The target was the Mut7-C RNAse domain-containing protein from a Euryarchaeota archaeon.

Target sequence: MRFVADAMLARLARWLRMMGYDTLCAADMPVDDDDLLNIALDESRVLLTRDRGLYERAKACDLPAVYVEAKDIVDQLAQLVRELKIELREAPSTMICPSCNGRLVDVEKRDVAGLVPGTVMDTHERFWSCQSCGQVYWEGNHWKKIRETVRKVKEQLKQG

Starting minibinder: QSRLRRLRRLRKRVRRAFKSLFKRYRRYKKRRNKRRDRRILRRILKAYYRFQRNNPNSIDEILRFIRDIRQFIRLLA

Predicted structure:
């Protein structure tokens, strides 16, 4: 499942990428609403939007879309689980670059020494780099928060 | 080290150049026939997706993306 999000959902797009979902975002490609609908159609993406009018236009064209009103990420992810049955992935091997939607690959520790804080170099052995934007990641900079967020979403869905 | 920093800087430049290209396309669309704009958008998106998913491992590969973006800018002029 792939997504396209309006610019107001840039944080949700980052979270979906961290969970391994290819997610285009209007914050990275400032196009108009007509173009967002055409991208969703041409690339078979689910549209995510906070704009009710854009959502209604998507429905009128039989495009898969979610109208996202909540501002809290736990509520937003819970909505996507309820409506789309998305999987809440926690594994680093499935992550897409949260910053740019690019591909991540394993990199050798020595190759990132000038790009990562020394304290992280001293405490971590596994690193990934985005092949598009060059951003470096390690297990610990996002993963504790991902696991905590997934736990909260699962708890909310149980209560609900 | 200096090679890795140069690669990172060039990749950031490409990312910024794509964002600028989408802004130019949006302005071009406002002035032009929307039918042709959809074909140009598809071409820009294909190049953008290639940048996001393909493995540009060399300075030469990264510079080819900069050339492609400049060609799109001329098309939108």
């Amino acid at each position: 499942m792939r997504f396209v999000a309006d610019a107001m959902l840039a944080r949700l797009a980052r979270w979906l990428r961290m969970m391994g979902y290819d997610t285009l975002c209007a914050a990275d490609m400032p196009v108009d609403d007509d173009d967002l609908l055409n991208i969703a159609l041409d690339e078979s993406r689910v549209l995510l939007t906070r704009d009710r009018g854009l959502y209604e236009r998507a429905k009128a064209c039989d495009l898969p879309a979610v109208y996202v009103e909540a501002k809290d990420i736990v509520d937003q992810l819970a909505q996507l689980v309820r409506e789309l049955k998305i999987e809440l992935r926690e594994a680093p091997s499935t992550m897409i670059c949260p910053s740019c939607n690019g591909r991540l690959v394993d990199v050798e520790k020595r190759d990132v020494a000038g790009l990562v804080p020394g304290t992280v170099m001293d405490t971590h052995e596994r690193f990934w780099s985005c092949q598009s934007c060059g951003q470096v990641y390690w297990e610990g900079n996002h993963w504790k928060k991902i696991r905590e967020t997934v736990r909260k979403v699962k708890e909310q869905l149980k209560q609900g | 080290q200096s090679r890795l920093r140069r690669l990172r800087r060039l990749r950031k430049r490409v990312r910024r150049a794509f964002k600028s290209l989408f802004k130019r396309y949006r302005r071009y669309k406002k002035r032009r026939n929307k039918r042709r704009d959809r074909r140009i958008l598809r071409r820009i998106l294909k190049a953008y997706y290639r940048f996001q998913r393909n493995n540009p491992n060399s300075i030469d590969e990264i510079l080819r993306f900069i050339r492609d973006i400049r060609q799109f800018i001329r098309l939108l002029a």

Every structure and every statement about binding here is a prediction from a modelled interface, not a measurement.

Round 1 introduced Arg5Asn, Tyr25Arg and Tyr49Asn into the starting binder, the initial reference, and was predicted to be severely damaging. Tyr25 had hydrogen-bonded to target Asp35, while the other two positions only grazed the target. The variant could not be placed reliably, so the cause remained open.

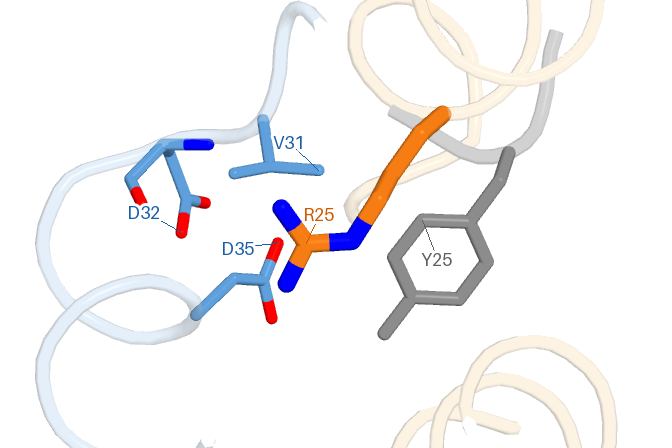
Tyr25Arg overlaid on the earlier pose near target Val31, Asp32 and Asp35, with the old side chain gray, the new one orange and target residues blue. Dashes in these pictures mark polar contacts in a single prediction; the discussion ignores those that don't recur across predictions.

Round 2 paired Phe22Gln with Lys29Phe and ranked far lower. Phe22 had rested against target Met29 and Val31, and Lys29 had formed salt bridges with target Asp32 and Asp35. No dependable pose emerged, plausibly because a greasy patch now faced a polar group and the acids had lost their countercharge.

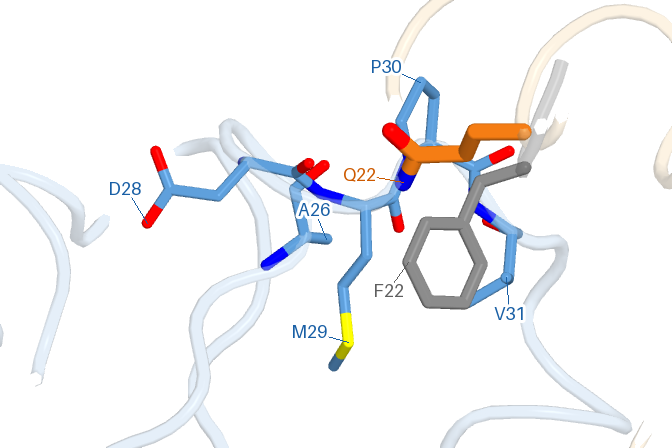
Phe22Gln overlaid on the earlier pose beside target Met29, Pro30 and Val31.

In round 3, Tyr49Arg was computed to be unfavorable. The tyrosine had just brushed target Asp22. Arginine reached target Leu24 and formed a salt bridge with Glu43, but also approached the target's Arg45. That repulsion, with contacts lost at binder Arg11 and Arg15, may have outweighed the gain.

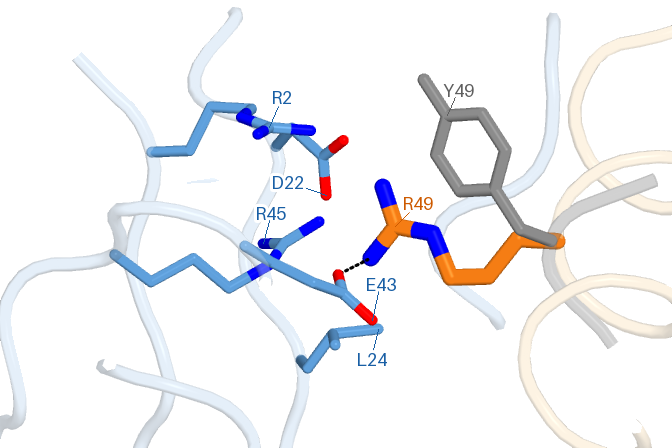
Tyr49Arg among target Leu24, Glu43 and Arg45.

With Arg11Asn, Leu41Val and Arg53Lys in round 4, the modelled interface deteriorated sharply. Arg11 had lain against target Ser132 and Cys133, and Leu41 against Asp35. Arg53 had engaged the target's Asp22 and Asn101 backbone. Shorter side chains may have fallen short of these partners, though the pose was too uncertain to tell.

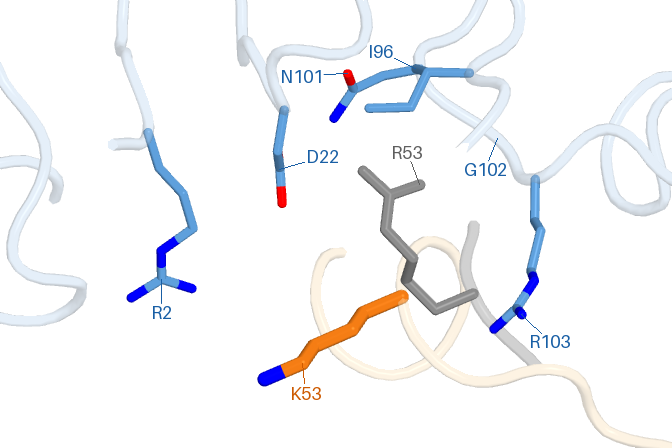
Arg53Lys near target Asp22 and Asn101.

Round 5, carrying Phe22Ile, Arg38Glu and Leu45His, was predicted to bind far worse and had no trustworthy pose. Besides altering the aromatic contact at position 22, it replaced Arg38's salt bridge to target Asp42 with a potential repulsion and put a polar ring where Leu45 had met target Ile39. Any of these could have hurt.

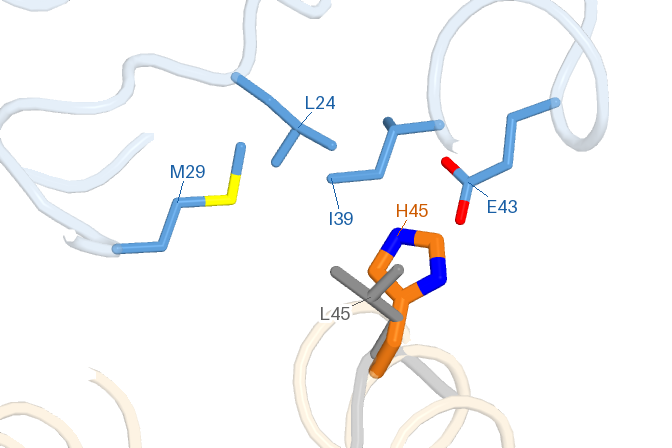
Leu45His overlaid on the earlier pose near target Met29, Ile39 and Glu43.

Round 6 combined Gln1Leu and Arg5Met, which ranked much lower. The original residues had only skimmed the target's Ala113 to Leu115 loop, and such faint contacts did not explain why the binder's placement became uncertain.

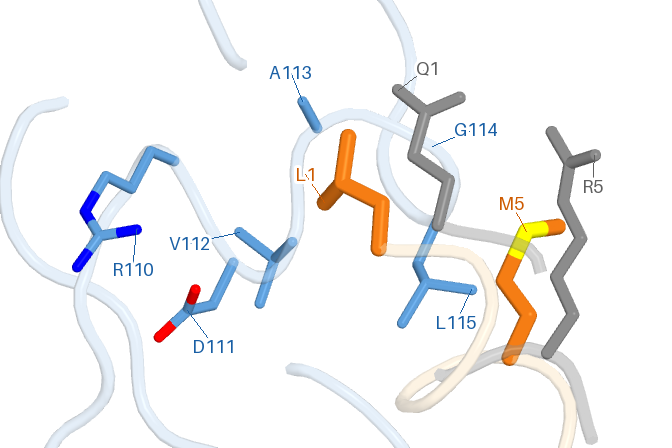
Gln1Leu and Arg5Met overlaid on the earlier pose by target Ala113, Gly114 and Leu115.

Lys19Arg, alone in round 7, was computed to be highly unfavorable. Lysine had hydrogen-bonded to the backbone of target Ala27 and leaned on Pro30. Arginine kept the charge yet gave no reliable pose, a result the contacts left unexplained.

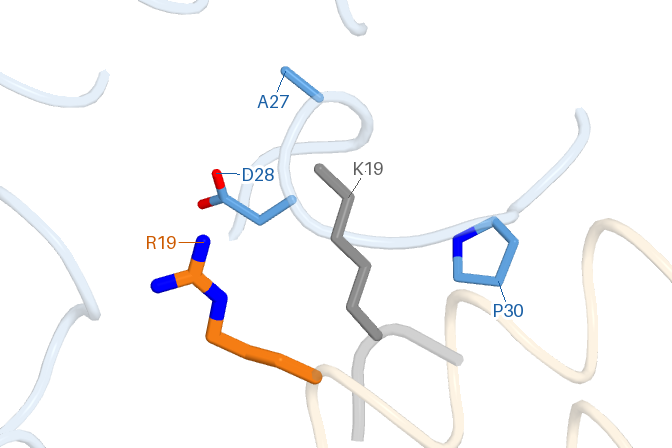
Lys19Arg beside target Ala27, Asp28 and Pro30.

Round 8 brought Leu4Ser, Lys34Val and Leu41Val, and predicted binding fell steeply. The mutations shortened both leucines, which had touched target Asp111 and Asp35 respectively, and removed the charge that paired with target Asp34. Lost reach and lost charge were both plausible causes, with no firm pose to separate them.

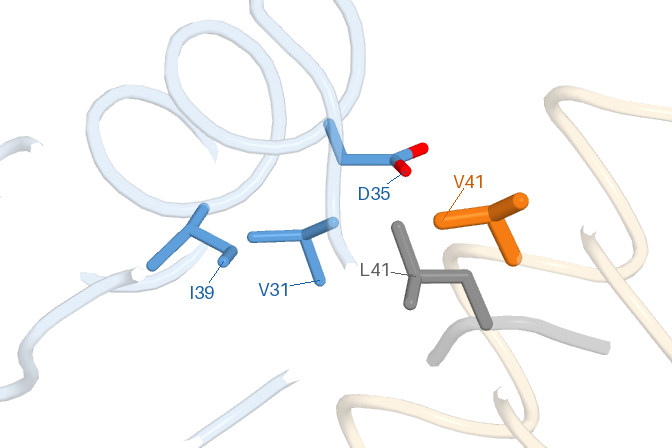
Leu41Val near target Val31, Asp35 and Ile39.

Arg8Ile, Leu41Asn and Asn54His ranked lower in round 9, again without a convincing pose. Only Leu41 had made a substantial contact, with target Asp35. Its replacement had now accompanied a decline in every attempt, though never in isolation.

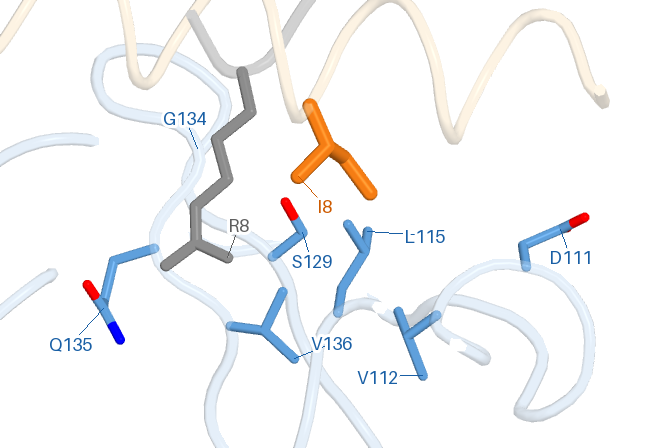
Arg8Ile near target Leu115, Gly134 and Gln135.

In round 10, Arg11Gln, Lys23Arg and Gln52Leu were predicted to be very damaging. Arg11 had contacted target Ser132 and Cys133, and Lys23 target Pro30. Gln52 had donated a hydrogen bond to the backbone of target Cys100, which a leucine side chain cannot do. The new arrangement was unresolved, so that explanation stayed tentative.

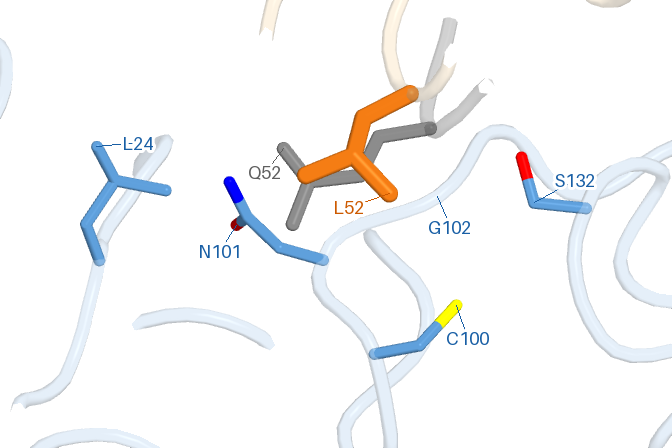
Gln52Leu beside target Cys100, Asn101 and Gly102.

Round 11 made Leu4Phe, Arg15Met and Leu45Met, and the modelled interface improved, making this variant the reference. Phe4 kept leucine's contact with target Asp111 and added Val107 and Ser129. Met15 gave up arginine's hydrogen bonds to target Ser99 but spread from Cys100 onto Ser132 and Cys133. Position 45 moved from target Ile39 to Met29. Broader nonpolar packing probably helped, although no single mutation could be credited.

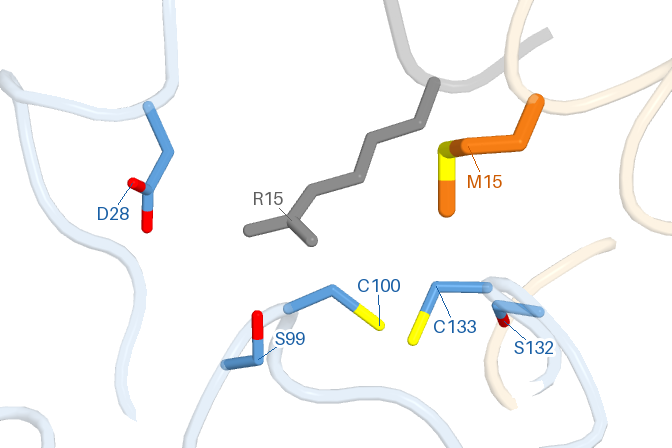
Arg15Met among target Ser99, Cys100, Ser132 and Cys133.

Round 12 applied Arg11Gln alone, which was predicted to be advantageous and was carried forward. Arginine had by then merely rested on target Gln131. Glutamine kept that contact and hydrogen-bonded to the same residue's backbone, suggesting that a shorter, neutral amide fitted well. Binder Gln52 and Arg53 also gained hydrogen bonds to target Asn101. In round 10, its companions or the older background had presumably masked this benefit.

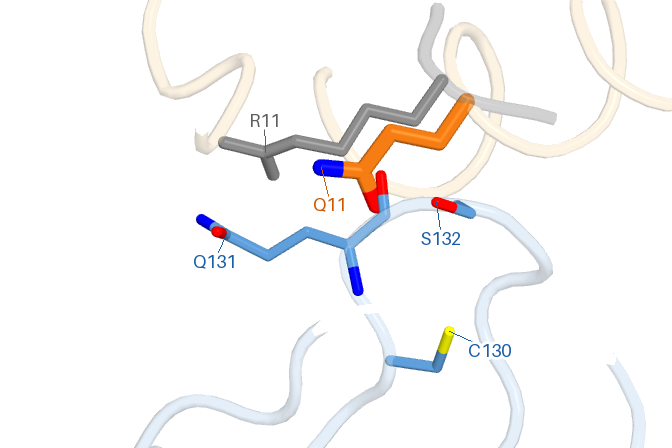
Arg11Gln beside target Cys130, Gln131 and Ser132.

Arg5Tyr, Arg8Phe and Phe51Gln, in round 13, ranked far below the reference, and their placement was doubtful. Arg5 and Arg8 had been hydrogen-bonding to the target backbone at Ala113 and Gly134, and Phe51 had covered target Ser132. The incoming rings may have been unable to reproduce those bonds, and glutamine offered less packing surface.

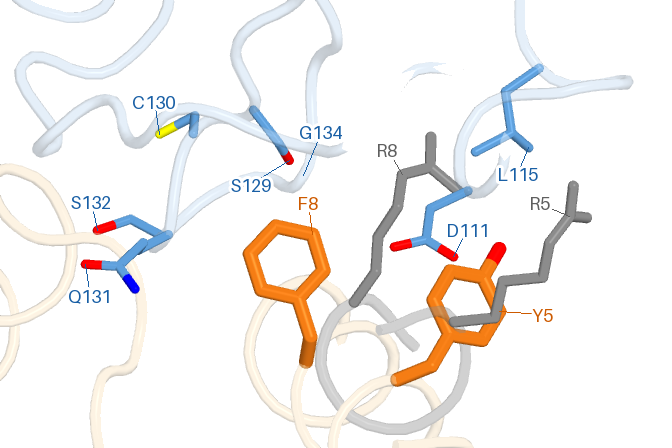
Arg8Phe and Arg5Tyr overlaid on the earlier pose near target Asp111, Leu115 and Gly134.

Round 14 tested Gln11Ser, Tyr48Lys and Asn55Glu and was computed to be strongly unfavorable. Ser11 preserved the bond to the backbone of target Gln131, and Glu55 gained a salt bridge with target Arg103. However, Lys48 lost tyrosine's light touch on target Cys100, and the binder's Met15, Phe51 and Gln52 lost contacts with target Cys133, Ser132 and Asn101 respectively. The new ion pair apparently could not compensate.

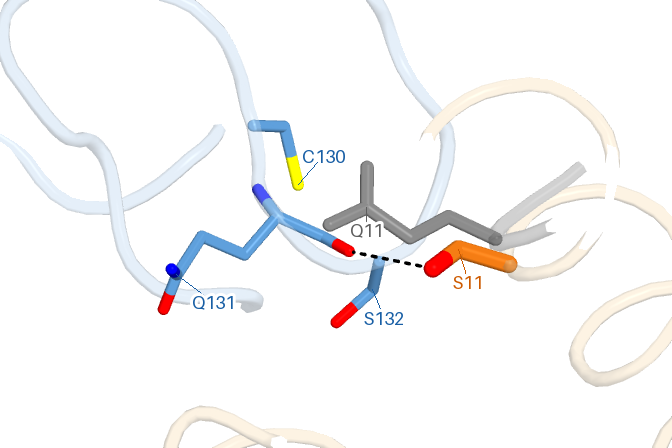
Gln11Ser next to target Gln131 and Ser132.

Round 15 joined Arg8Gln with Arg38Tyr, was predicted to bind better and became the reference. Gln8 retained arginine's hydrogen bond to the backbone of target Gly134, while binder Arg5 took over the packing against target Leu115. Tyr38 settled against target Asn38, which arginine had by then scarcely reached. Binder Gln1 also gained a bond to the backbone of target Ala113. Either mutation could have driven the gain.

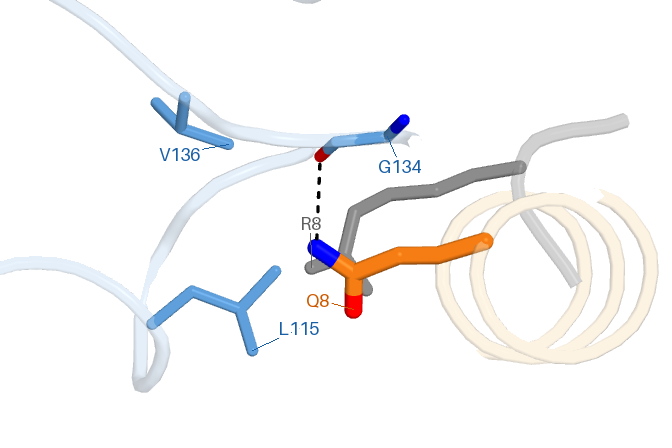
Arg8Gln near target Leu115, Gly134 and Val136.

With Lys23Glu and Tyr49Arg in round 16, the modelled interface deteriorated. Glu23 lost lysine's contact with target Pro30. Arg49 again paired with target Glu43, where tyrosine had only brushed target Arg2, but binder Gln1 and Gln11 lost contacts. As in round 3, this salt bridge coincided with losses elsewhere.

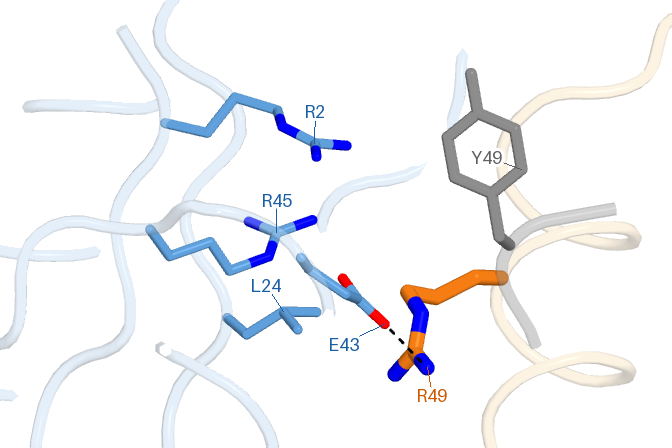
Tyr49Arg near target Arg2, Leu24, Glu43 and Arg45.

Arg24Ala was predicted to be tolerated in round 17, ranking about level with the reference, and was not kept. Neither side chain made a lasting contact with the target, which probably explained the indifference.

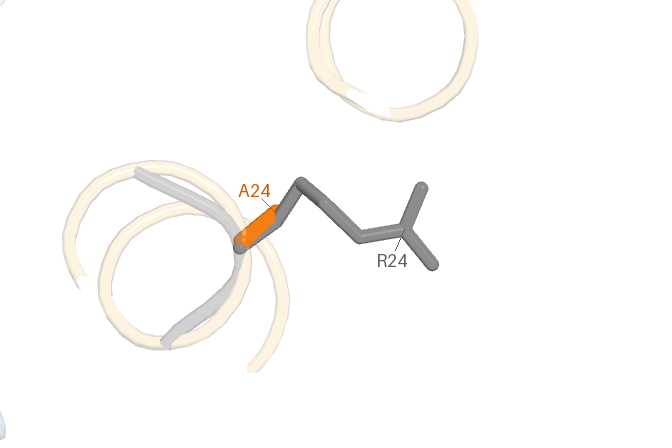
Arg24Ala, with no target residue close enough to draw.

In round 18, Lys19Tyr left predicted binding essentially unchanged and was not adopted. Tyrosine kept lysine's contact with target Pro30 and added Asp28, so a positive charge appeared dispensable here in this background.

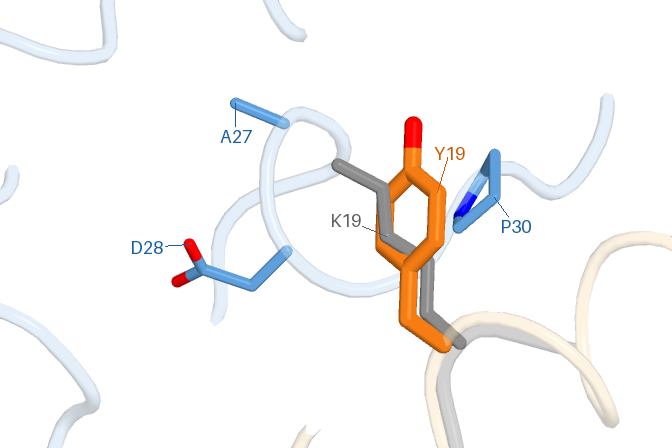
Lys19Tyr beside target Ala27, Asp28 and Pro30.

Round 19 made Tyr38Ile, which ranked far lower. Isoleucine lost the contact with target Asn38 and the binder shifted, with its Gln1, Lys19 and Phe22 losing contacts to target Ala113, Pro30 and Val31 respectively. The short, branched side chain probably lacked the reach to steady the second helix.

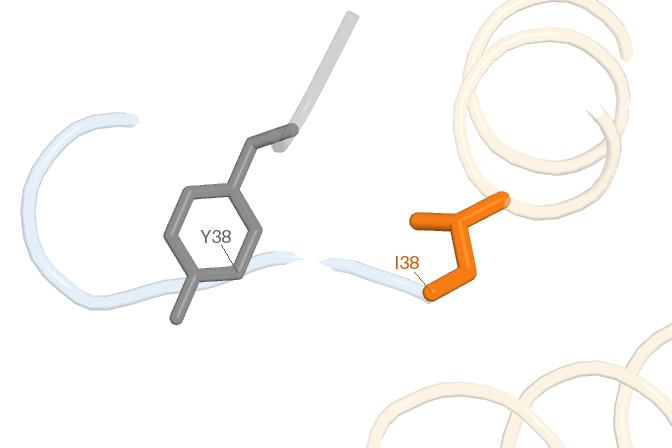
Tyr38Ile with the old binder overlaid on the new pose and no target residue close enough to draw.

The best design overall was the round 15 reference, carrying Leu4Phe, Arg8Gln, Arg11Gln, Arg15Met, Arg38Tyr and Leu45Met. It ranked far above the start, with a confidently predicted interface.

Final minibinder: QSRFRRLQRLQKRVMRAFKSLFKRYRRYKKRRNKRRDYRILRRIMKAYYRFQRNNPNSIDEILRFIRDIRQFIRLLA

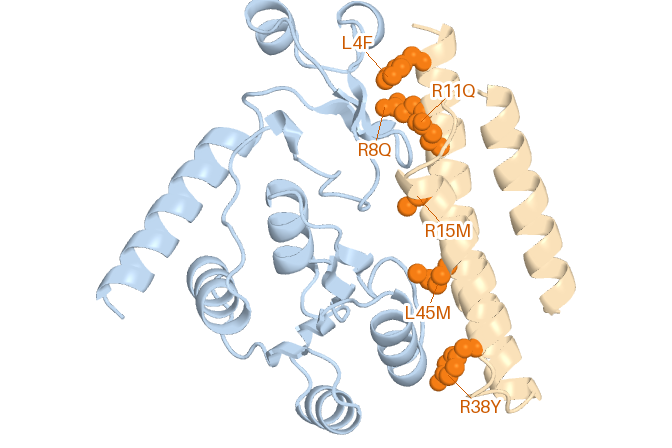
The whole final complex, with the target pale blue, the binder pale orange and side chains that differ from the start as orange spheres.

Against this target, the predictions favored nonpolar packing combined with hydrogen bonds to the target's backbone. On the binder's first helix, that meant an aromatic residue at position 4 against target Val112, Leu115 and Val136, glutamines at 8 and 11 for the backbone of target Gly134 and Gln131, and methionine at 15 against target Cys100 and Cys133. Binder Phe22 and Met45 covered the hydrophobic patch around target Met29, Leu41 met target Asp35 and Ile39, and Tyr38 reached target Asn38.

The favored design also kept positive charge at binder positions 29, 42 and 53, facing target Asp32 and Asp35, Asp42, and Asp22 respectively. Binder Phe51 and Gln52 held target Ser132 and the Cys100 to Arg103 loop. Most of these preferences rested on contacts or grouped mutations. Single mutations supported glutamine at 11, showed latitude for tyrosine at 19 and alanine at 24, and argued against arginine at 19 or 49 and isoleucine at 38. More broadly, the predictions disfavored new salt bridges that came at the expense of existing packing and backbone bonds.